The target is a fatty acid kinase subunit A-like C-terminal domain-containing protein from a marine sediment metagenome.

Target sequence: MTRAKSAVKSIEITRAVRSTQIKGLKIKKKQAIGLLDGDLVTAGDKTTDVLNQVLAKLNLDEAEVITIYQGADTKPAEAEKVSSTIREQHPQLQVEVVNGGQPHYHYIVSVE

Starting antibody Fv, numbered sequentially along each chain: VH: QVQLKESGPGLVAPSQSLSITCTVSGFSLSRANVNWVRQPPGKGLEWLGMIAKRGKTLYNSALKSRLSISKDNSKSQVFLKMNSLHTDDTARYYCARSWMSSAGYWGQGTTLTVSS VL: DIQMTQSPASLSASVGETVTITCRASGNLLIYVAWYQQKQGKSPQLLVYYADNLVDGVPSRFSGSGSGTQYSLKINSLQPEDFGSYYCQHLYSVHRTFGGGTKLEIK

Co-folded model of the target and the binder:
């Protein structure tokens, strides 16, 4: 079986538990951090800004579906704004939002 | 390999309509977003609109009432139509394929002159 | 609509100098910015995407930077082939607005 046309990418948005530096990226405790396929790729003050920065590292013109799993600590209004912004920025994508309820991870996002 | 080529009427009278065709090769329109951009002589670039791979269109709000973008995937063609032309619509018109949300691949452009 | 203000509108510099072109936006772009080069009589070409990513094949003397509402394109050690026009574009919202452009002339 050939692999799916677009490999699934996984994004995780959470907050740092300690200050550190990884690949030149200085991280403060409690700072929002973004992981792409397990690799730390960006950090910032707001979880939503960090999510957008991780998404910007992907060629979303080639993607079909984004699924956003909102965490237990994420307000529904924030998740709705995130999803509506993505739909405006990427009119070619199908955007799905799921109440994931996961602790610690404000967002888990699959891109396929 | 990726190529885009614009073709249009060259000269059109005011108040008439414009139709420009972008013919593409080296990629499938069903898998790509295509932008339209124009540049008046000696002026800067102006984004006109985009048609997404699944057919959704976005338009420059200042021109939206006069613009229509469509495509035919089987013919590898994207169409720009603009109604109620003014002399201010004189410009070089480009189509460009998106890459990383940016206009990554450009056609050579075609010149439209709107003159009585 | 987010407005883009590009400066300077024109710039003269000598070979070997470093130049910086700036774009300011009326709203936060979250690094959704591209930079283009257009040589006279030619189509634009993408140089930088998502604020600081250099397109493959673009010389390393070009770099993009910025965040929030302010973004810059820097050209180190200017070469004769670098003259032409430069444009920023935001990609944050449905209206993918270009900056007004900067015409770079070599002294």
């Amino acid at each position: 079986m050939t692999r799916a046309k677009s490999a699934v990418k996984s994004i995780e948005i959470t907050r740092a538990v300690r200050s550190t530096q990884i690949k030149g990226l200085k991280i403060k405790k409690k700072q929002a951090i973004g992981l792409l396929d397990g690799d730390l790729v960006t950090a910032g003050d707001k979880t939503t800004d960090v999510l957008n920065q991780v998404l910007a590292k992907l060629n979303l013109d080639e993607a079909e579906v984004i699924t956003i799993y909102q965490g237990a600590d994420t307000k529904p209004a924030e998740a709705e704004k995130v999803s509506s912004t993505i739909r405006e920025q990427h009119p070619q994508l199908q955007v799905e939002v799921v109440n994931g309820g996961q602790p610690h991870y404000h967002y888990i996002v699959s891109v396929e | 390999q990726v190529q885009l080529k614009e073709s249009g009427p060259g000269l059109v009278a005011p108040s008439q309509s414009l139709s420009i065709t972008c013919t593409v090769s080296g990629f499938s329109l069903s898998r790509a977003n295509v932008n339209w951009v124009r540049q008046p002589p000696g002026k800067g670039l102006e984004w006109l609109g985009m048609i997404a791979k699944r057919g959704k269109t976005l338009y420059n709000s200042a021109l939206k009432s006069r613009l229509s973008i469509s495509k035919d995937n089987s013919k590898s063609q994207v169409f720009l139509k603009m109604n109620s032309l003014h002399t201010d619509d004189t410009a070089r018109y480009y189509c460009a394929r998106s890459w990383m949300s940016s206009a990554g691949y450009w056609g050579q452009g075609t010149t439209l002159t709107v003159s009585s | 609509d987010i407005q883009m203000t590009q400066s300077p509108a024109s710039l003269s510099a000598s070979v070997g100098e470093t130049v910086t072109i700036t774009c300011r936006a009326s709203g936060n772009l979250l690094i959704y910015v591209a930079w283009y080069q257009q040589k006279q009589g030619k189509s634009p070409q993408l140089l930088v995407y998502y604020a600081d990513n250099l397109v493959d094949g673009v010389p390393s003397r070009f770099s993009g930077s910025g965040s929030g509402t302010q973004y810059s394109l820097k050209i180190n050690s200017l070469q004769p082939e670098d003259f032409g026009s430069y444009y920023c574009q935001h990609l944050y919202s449905v209206h993918r607005t270009f900056g007004g452009g900067t015409k770079l002339e070599i002294k």

All structures and binding effects described here are predicted by computation, and none has been measured experimentally.

The first mutant is heavy-chain M100S, in CDR-H3. The methionine side chain lies against target L58 and N59, while its backbone hydrogen-bonds to N59 and D61. The result is a large predicted loss, and the starting design remains the template, the best design so far, on which each new mutation is made. The mutant cannot be placed on the target with confidence, so its contacts are unknown. Serine is probably too small and polar to cover the surface that methionine covers.

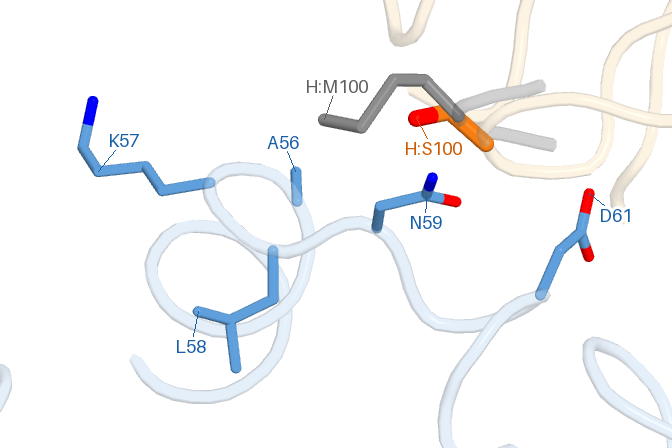
Heavy-chain M100S beside target A56, K57, L58, N59 and D61, with the old side chain in gray, the new one in orange and target residues in blue. The close-ups each come from a single predicted structure, whose polar contacts are dashed; the text follows the consensus of the predictions, so the two can differ.

Heavy-chain M100Y replaces the same methionine, which rests on target L58 and N59, with an aromatic residue. This is predicted to be helpful, and the mutant becomes the template. Tyrosine keeps both the packing and the backbone hydrogen bonds to target N59 and D61. Since the partners are the same, the likely advantage is that a broad, rigid ring covers them better than a flexible chain does.

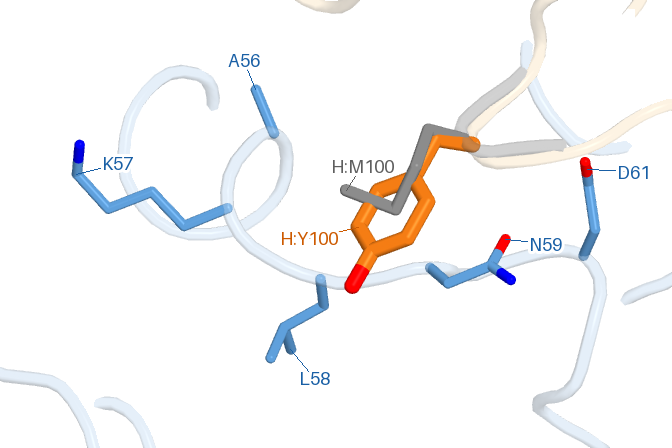
Heavy-chain M100Y with target A56, K57, L58, N59 and D61.

In CDR-L1, light-chain I31F enlarges a residue that touches target A56. The prediction is essentially unchanged, and isoleucine stays. The phenylalanine sits against target Q53 instead, while light-chain Y32 gains a hydrogen bond to target H90 and heavy-chain N33 loses one to target D61. These look like even trades.

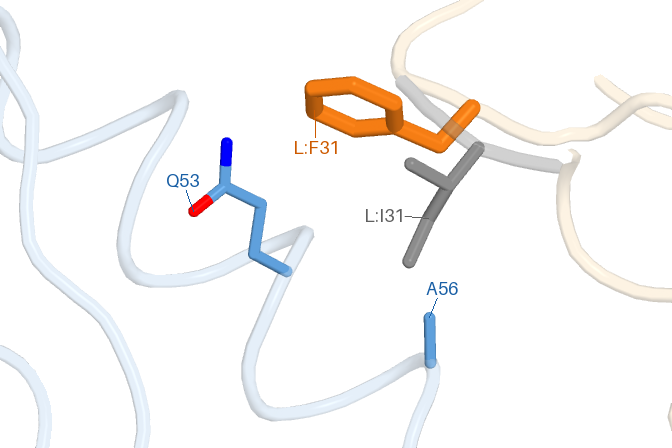
Light-chain I31F with target Q53 and A56.

Heavy-chain Y100K puts a positive charge where the tyrosine covers target L58 and N59. The predicted effect is strongly negative. Lysine still touches target N59 and keeps the backbone bond to D61, but the packing on L58 and the backbone bond to N59 are gone. Taken with serine, methionine and tyrosine, this suggests that the position needs a large, mostly nonpolar side chain that can cover the target's leucine. Length alone does not seem to be enough.

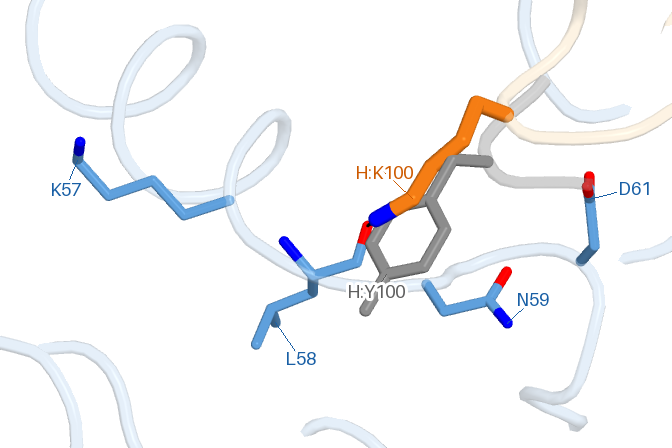
Heavy-chain Y100K with target K57, L58, N59 and D61.

Heavy-chain L58Y changes a CDR-H2 leucine that rests on target P91. It brings a predicted gain and is carried into the template. The tyrosine also sits on P91, and aromatic rings often stack well against proline, which may be the reason. The surroundings shift too. Light-chain V94 now touches that proline and heavy-chain R97 forms a salt bridge with target E62, whereas heavy-chain M50 leaves the proline and heavy-chain N33 loses its hydrogen bonds to target D61 and Q92.

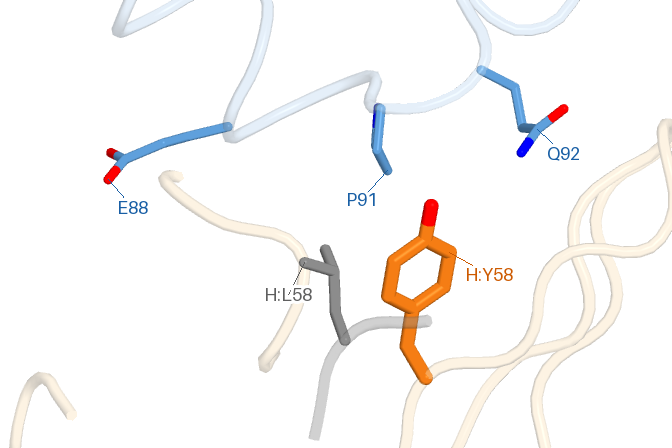
Heavy-chain L58Y with target E88, P91 and Q92.

Back in CDR-H3, heavy-chain S101K lengthens a residue whose contact is a backbone hydrogen bond to target D61. The mutation is predicted to be harmful and is dropped. Lysine preserves that bond, reaches the backbone of target Q89 and lies against H90. However, light-chain R96 loses its own hydrogen bond to the Q89 backbone. The lysine may be displacing the arginine, with the extra cost of bringing like charges together, so its new contacts need not add up to a benefit.

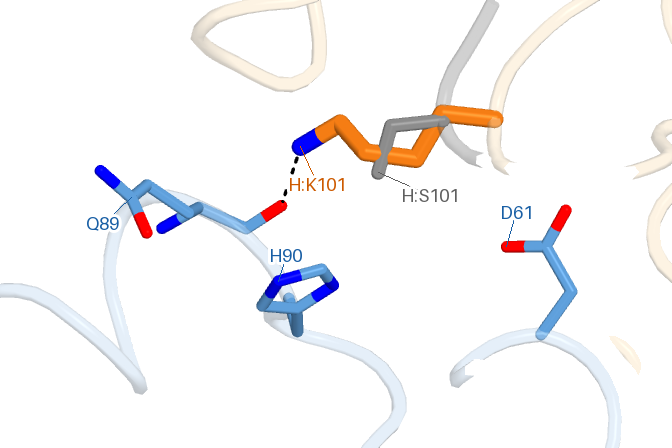
Heavy-chain S101K with target D61, Q89 and H90.

Heavy-chain A52V adds bulk to a CDR-H2 alanine that touches target Q92. Here the predicted effect is positive, and valine joins the template. It contacts target P91 as well as Q92, probably filling space that alanine leaves open. Hydrogen bonds also appear from heavy-chain N33 to target Q92, from heavy-chain R54 to the backbone of target E64, and from light-chain Y32 to target H90, although the salt bridge from heavy-chain R97 to target E62 disappears.

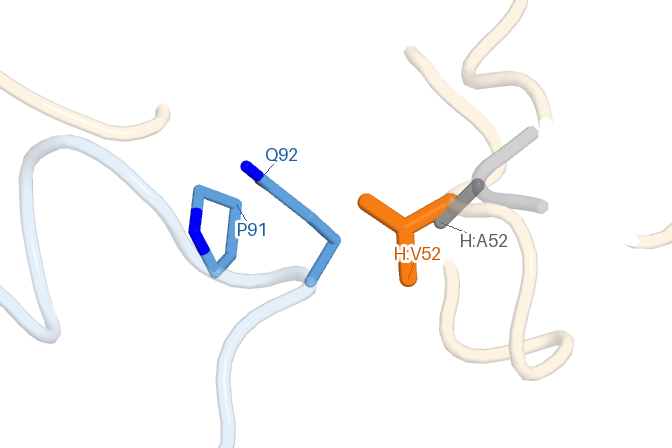
Heavy-chain A52V with target P91 and Q92.

Light-chain Y32K replaces the CDR-L1 tyrosine that lies across target Q89 and H90 and hydrogen-bonds to the histidine. A predicted loss follows, so the tyrosine is retained. Lysine touches only Q89. The ring and its hydroxyl apparently offer H90 a combination of flat surface and polar partner that a flexible, charged chain does not reproduce.

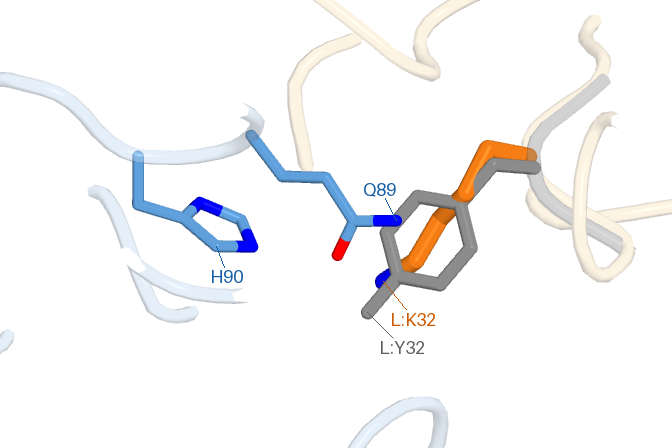
Light-chain Y32K with target Q89 and H90.

Nearby, light-chain L30E introduces an acid in place of a leucine that only grazes target D49, N52, T85 and Q89. It is predicted to be harmless, but with no clear gain it is not kept. The glutamate hydrogen-bonds to target N52. At the edge of the interface, such a bond probably does little more than replace one with water.

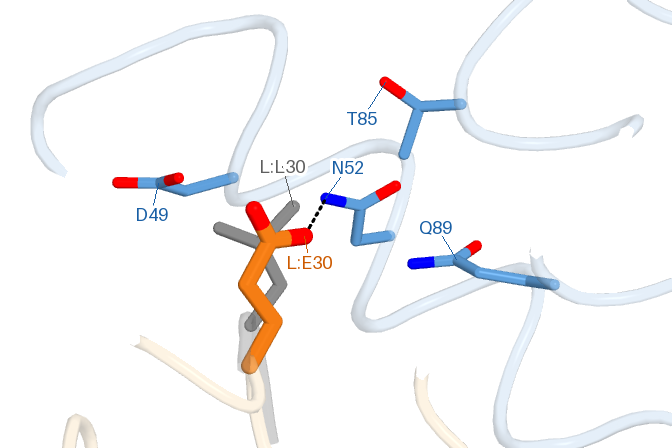
Light-chain L30E with target D49, N52, T85 and Q89.

Heavy-chain S98H alters a CDR-H3 serine that makes only glancing contact with target D61. The predicted effect is neutral, and the template stands. Histidine engages D61 no more closely than serine does, which suggests that the extra bulk finds nothing useful to do. Heavy-chain R54 loses its bond to the backbone of target E64, and light-chain S93 its contact with target E88, at no evident cost.

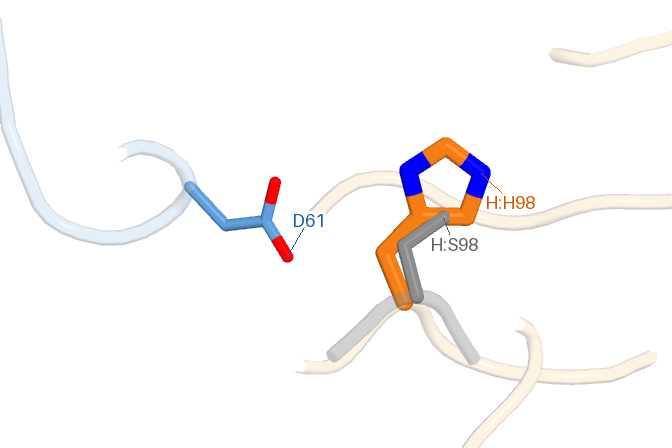
Heavy-chain S98H with target D61.

In CDR-L2, light-chain Y50M exchanges a tyrosine that rests on target A56 for a flexible hydrophobic residue. Neither a gain nor a loss is predicted, and tyrosine stays. Methionine makes the same contact. The small methyl group of the target's alanine seems equally well served by either side chain.

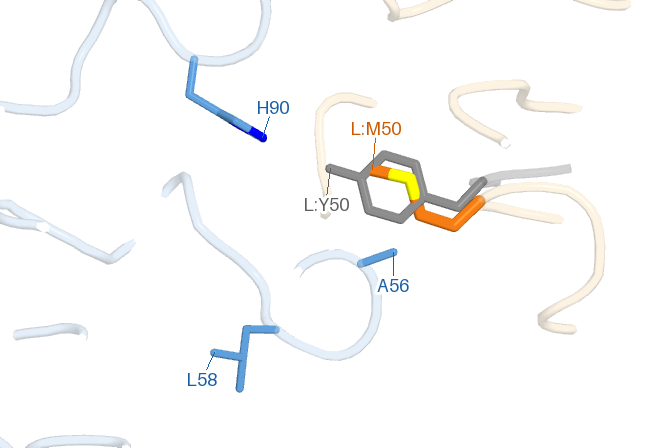
Light-chain Y50M with target A56, L58 and H90.

Heavy-chain R31H changes a CDR-H1 arginine that just brushes target D61. This makes no real difference to the prediction and is not adopted. Histidine remains on the fringe, in faint contact with target D61 and E64. Although these residues are acidic, the arginine has no salt bridge to lose, which probably explains why its charge is dispensable.

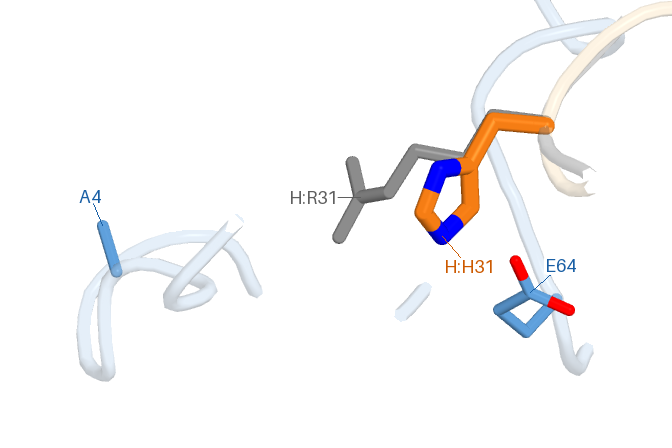
Heavy-chain R31H with target A4 and E64.

Heavy-chain K53T shortens a well-connected CDR-H2 residue. The lysine hydrogen-bonds to the backbone of target D61 and A63, forms a salt bridge with E64 and lies against Q92. The mutation is predicted to be harmless, though no improvement, so the template keeps lysine. Threonine retains only a slight touch on Q92, and heavy-chain R54 also loses its interactions with target E64, while heavy-chain S98 gains a hydrogen bond to target D61. The contacts do not readily explain so little change. Possibly these charged interactions barely repay the cost of shedding water.

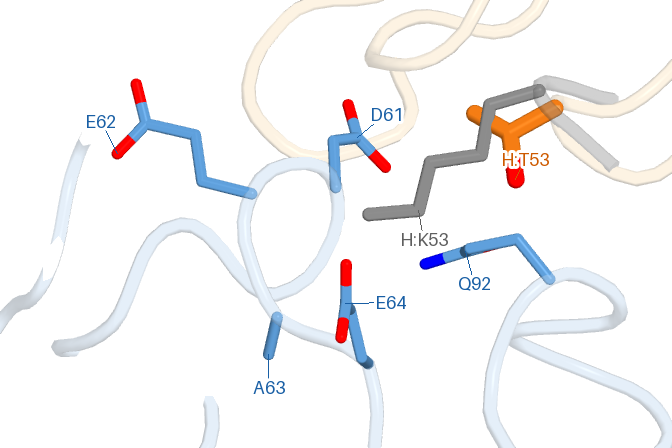
Heavy-chain K53T with target D61, E62, A63, E64 and Q92.

Heavy-chain S101G removes the side chain from the serine whose backbone binds target D61. The outcome is a predicted loss, and serine stays. The backbone bond survives, but light-chain Y32 loses both its packing and its hydrogen bond with target H90. Glycine may loosen the loop and unsettle its neighbours. With lysine also unfavorable, this position appears to suit a small side chain that gives some support without crowding.

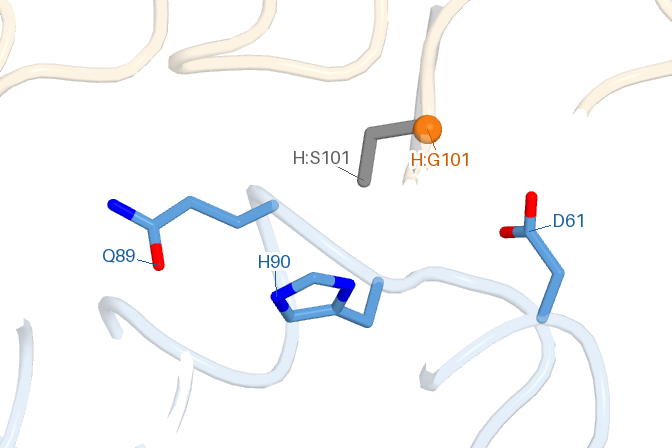
Heavy-chain S101G with target D61, Q89 and H90.

In CDR-L3, light-chain V94T makes a polar substitution of similar shape. The valine touches target P91, and its backbone hydrogen-bonds to that of target E88. The predicted effect is negligible, and the mutation is left behind. Threonine keeps the proline contact but not the backbone bond, while heavy-chain M50 returns to the proline. A small branched side chain of either kind seems adequate here.

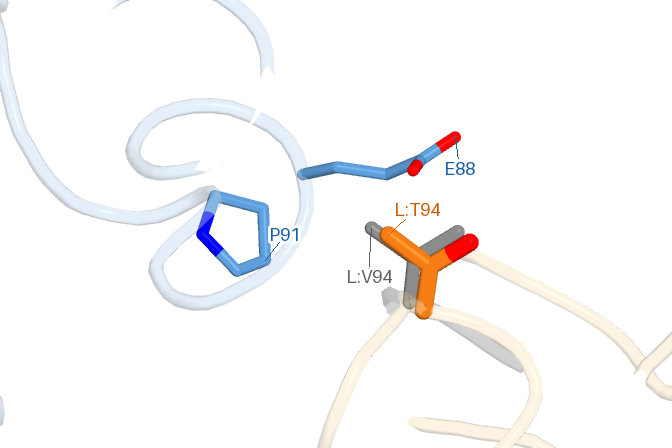
Light-chain V94T with target E88 and P91.

Light-chain R96L puts a hydrophobic residue in place of the CDR-L3 arginine that hydrogen-bonds to the backbone of target Q89. This is predicted to be very harmful and is discarded. Leucine makes no consistent contact with the target, and the interface rearranges. Heavy-chain N33, V52 and K53 lose interactions with target Q92, P91 and E64, respectively, and new contacts with target D61, E62 and E88 do not compensate. Q89 lies at the end of a helix, where backbone carbonyls are available to a positive donor, so the arginine probably fixes the orientation of the whole antibody.

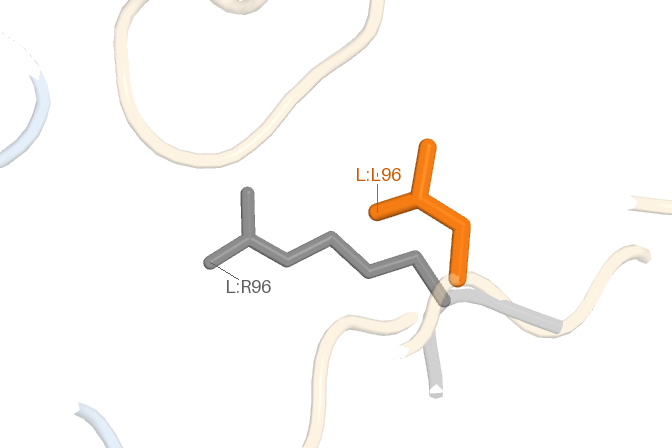
Light-chain R96L, with the old binder laid onto the new pose and no target residue close enough to be drawn.

Light-chain Y92M replaces a CDR-L3 tyrosine that lies against target T85 and Q89. A gain is predicted, and the mutant becomes the template. Methionine keeps only the Q89 contact. Elsewhere, heavy-chain M50 regains target P91, while heavy-chain R54 loses its bond to the backbone of target E64 and light-chain S93 leaves target E88. These changes do not clearly account for the gain, though a slimmer side chain may fit more comfortably against the helix.

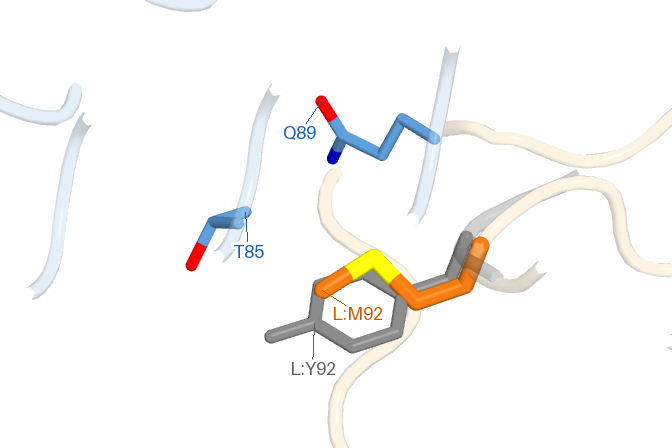
Light-chain Y92M with target T85 and Q89.

This last mutant is the best design overall. It carries heavy-chain A52V, L58Y and M100Y with light-chain Y92M, has a confidently modelled interface, and shows a large predicted gain over the starting antibody.

Final sequence: VH: QVQLKESGPGLVAPSQSLSITCTVSGFSLSRANVNWVRQPPGKGLEWLGMIVKRGKTYYNSALKSRLSISKDNSKSQVFLKMNSLHTDDTARYYCARSWYSSAGYWGQGTTLTVSS VL: DIQMTQSPASLSASVGETVTITCRASGNLLIYVAWYQQKQGKSPQLLVYYADNLVDGVPSRFSGSGSGTQYSLKINSLQPEDFGSYYCQHLMSVHRTFGGGTKLEIK

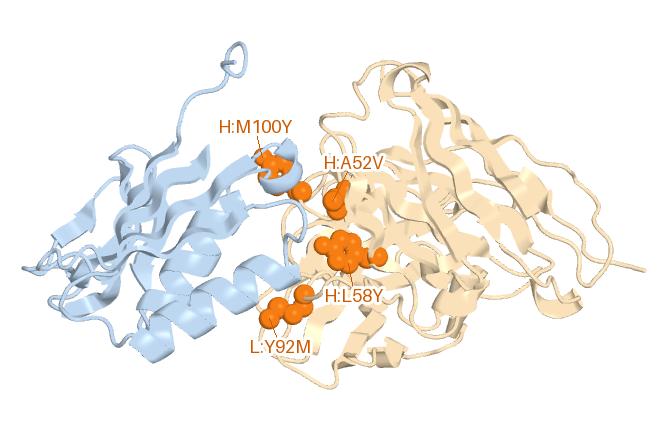
The final complex, with the target in pale blue, the antibody in pale orange and the side chains that differ from the start as orange spheres.

The predictions favor a binder that grips two stretches of this target, L58 to D61 and Q89 to Q92. On the first, the backbone of heavy-chain residues 99 to 101 hydrogen-bonds to target D61. Heavy-chain position 100 needs a large, mostly nonpolar side chain over target L58 and N59, with tyrosine the best of those tried, and position 101 is best left as serine.

On the second stretch, the predictions favor close packing around target P91 and Q92, supplied by valine at heavy-chain position 52 and tyrosine at 58. They also favor keeping light-chain R96 on the backbone of target Q89 and light-chain Y32 against target H90, with methionine preferred to tyrosine at light-chain position 92. Heavy-chain positions 31, 53 and 98 and light-chain positions 30, 31, 50 and 94 each tolerate the one substitution tried, without predicted benefit.

The changes to avoid are serine or lysine at heavy-chain position 100, glycine or lysine at 101, lysine at light-chain position 32, and a hydrophobic replacement such as leucine for light-chain R96. Despite the target's acidic patch at D61, E62 and E64, the predicted gains all come from uncharged side chains that refine existing packing, and every introduced lysine is predicted to be harmful.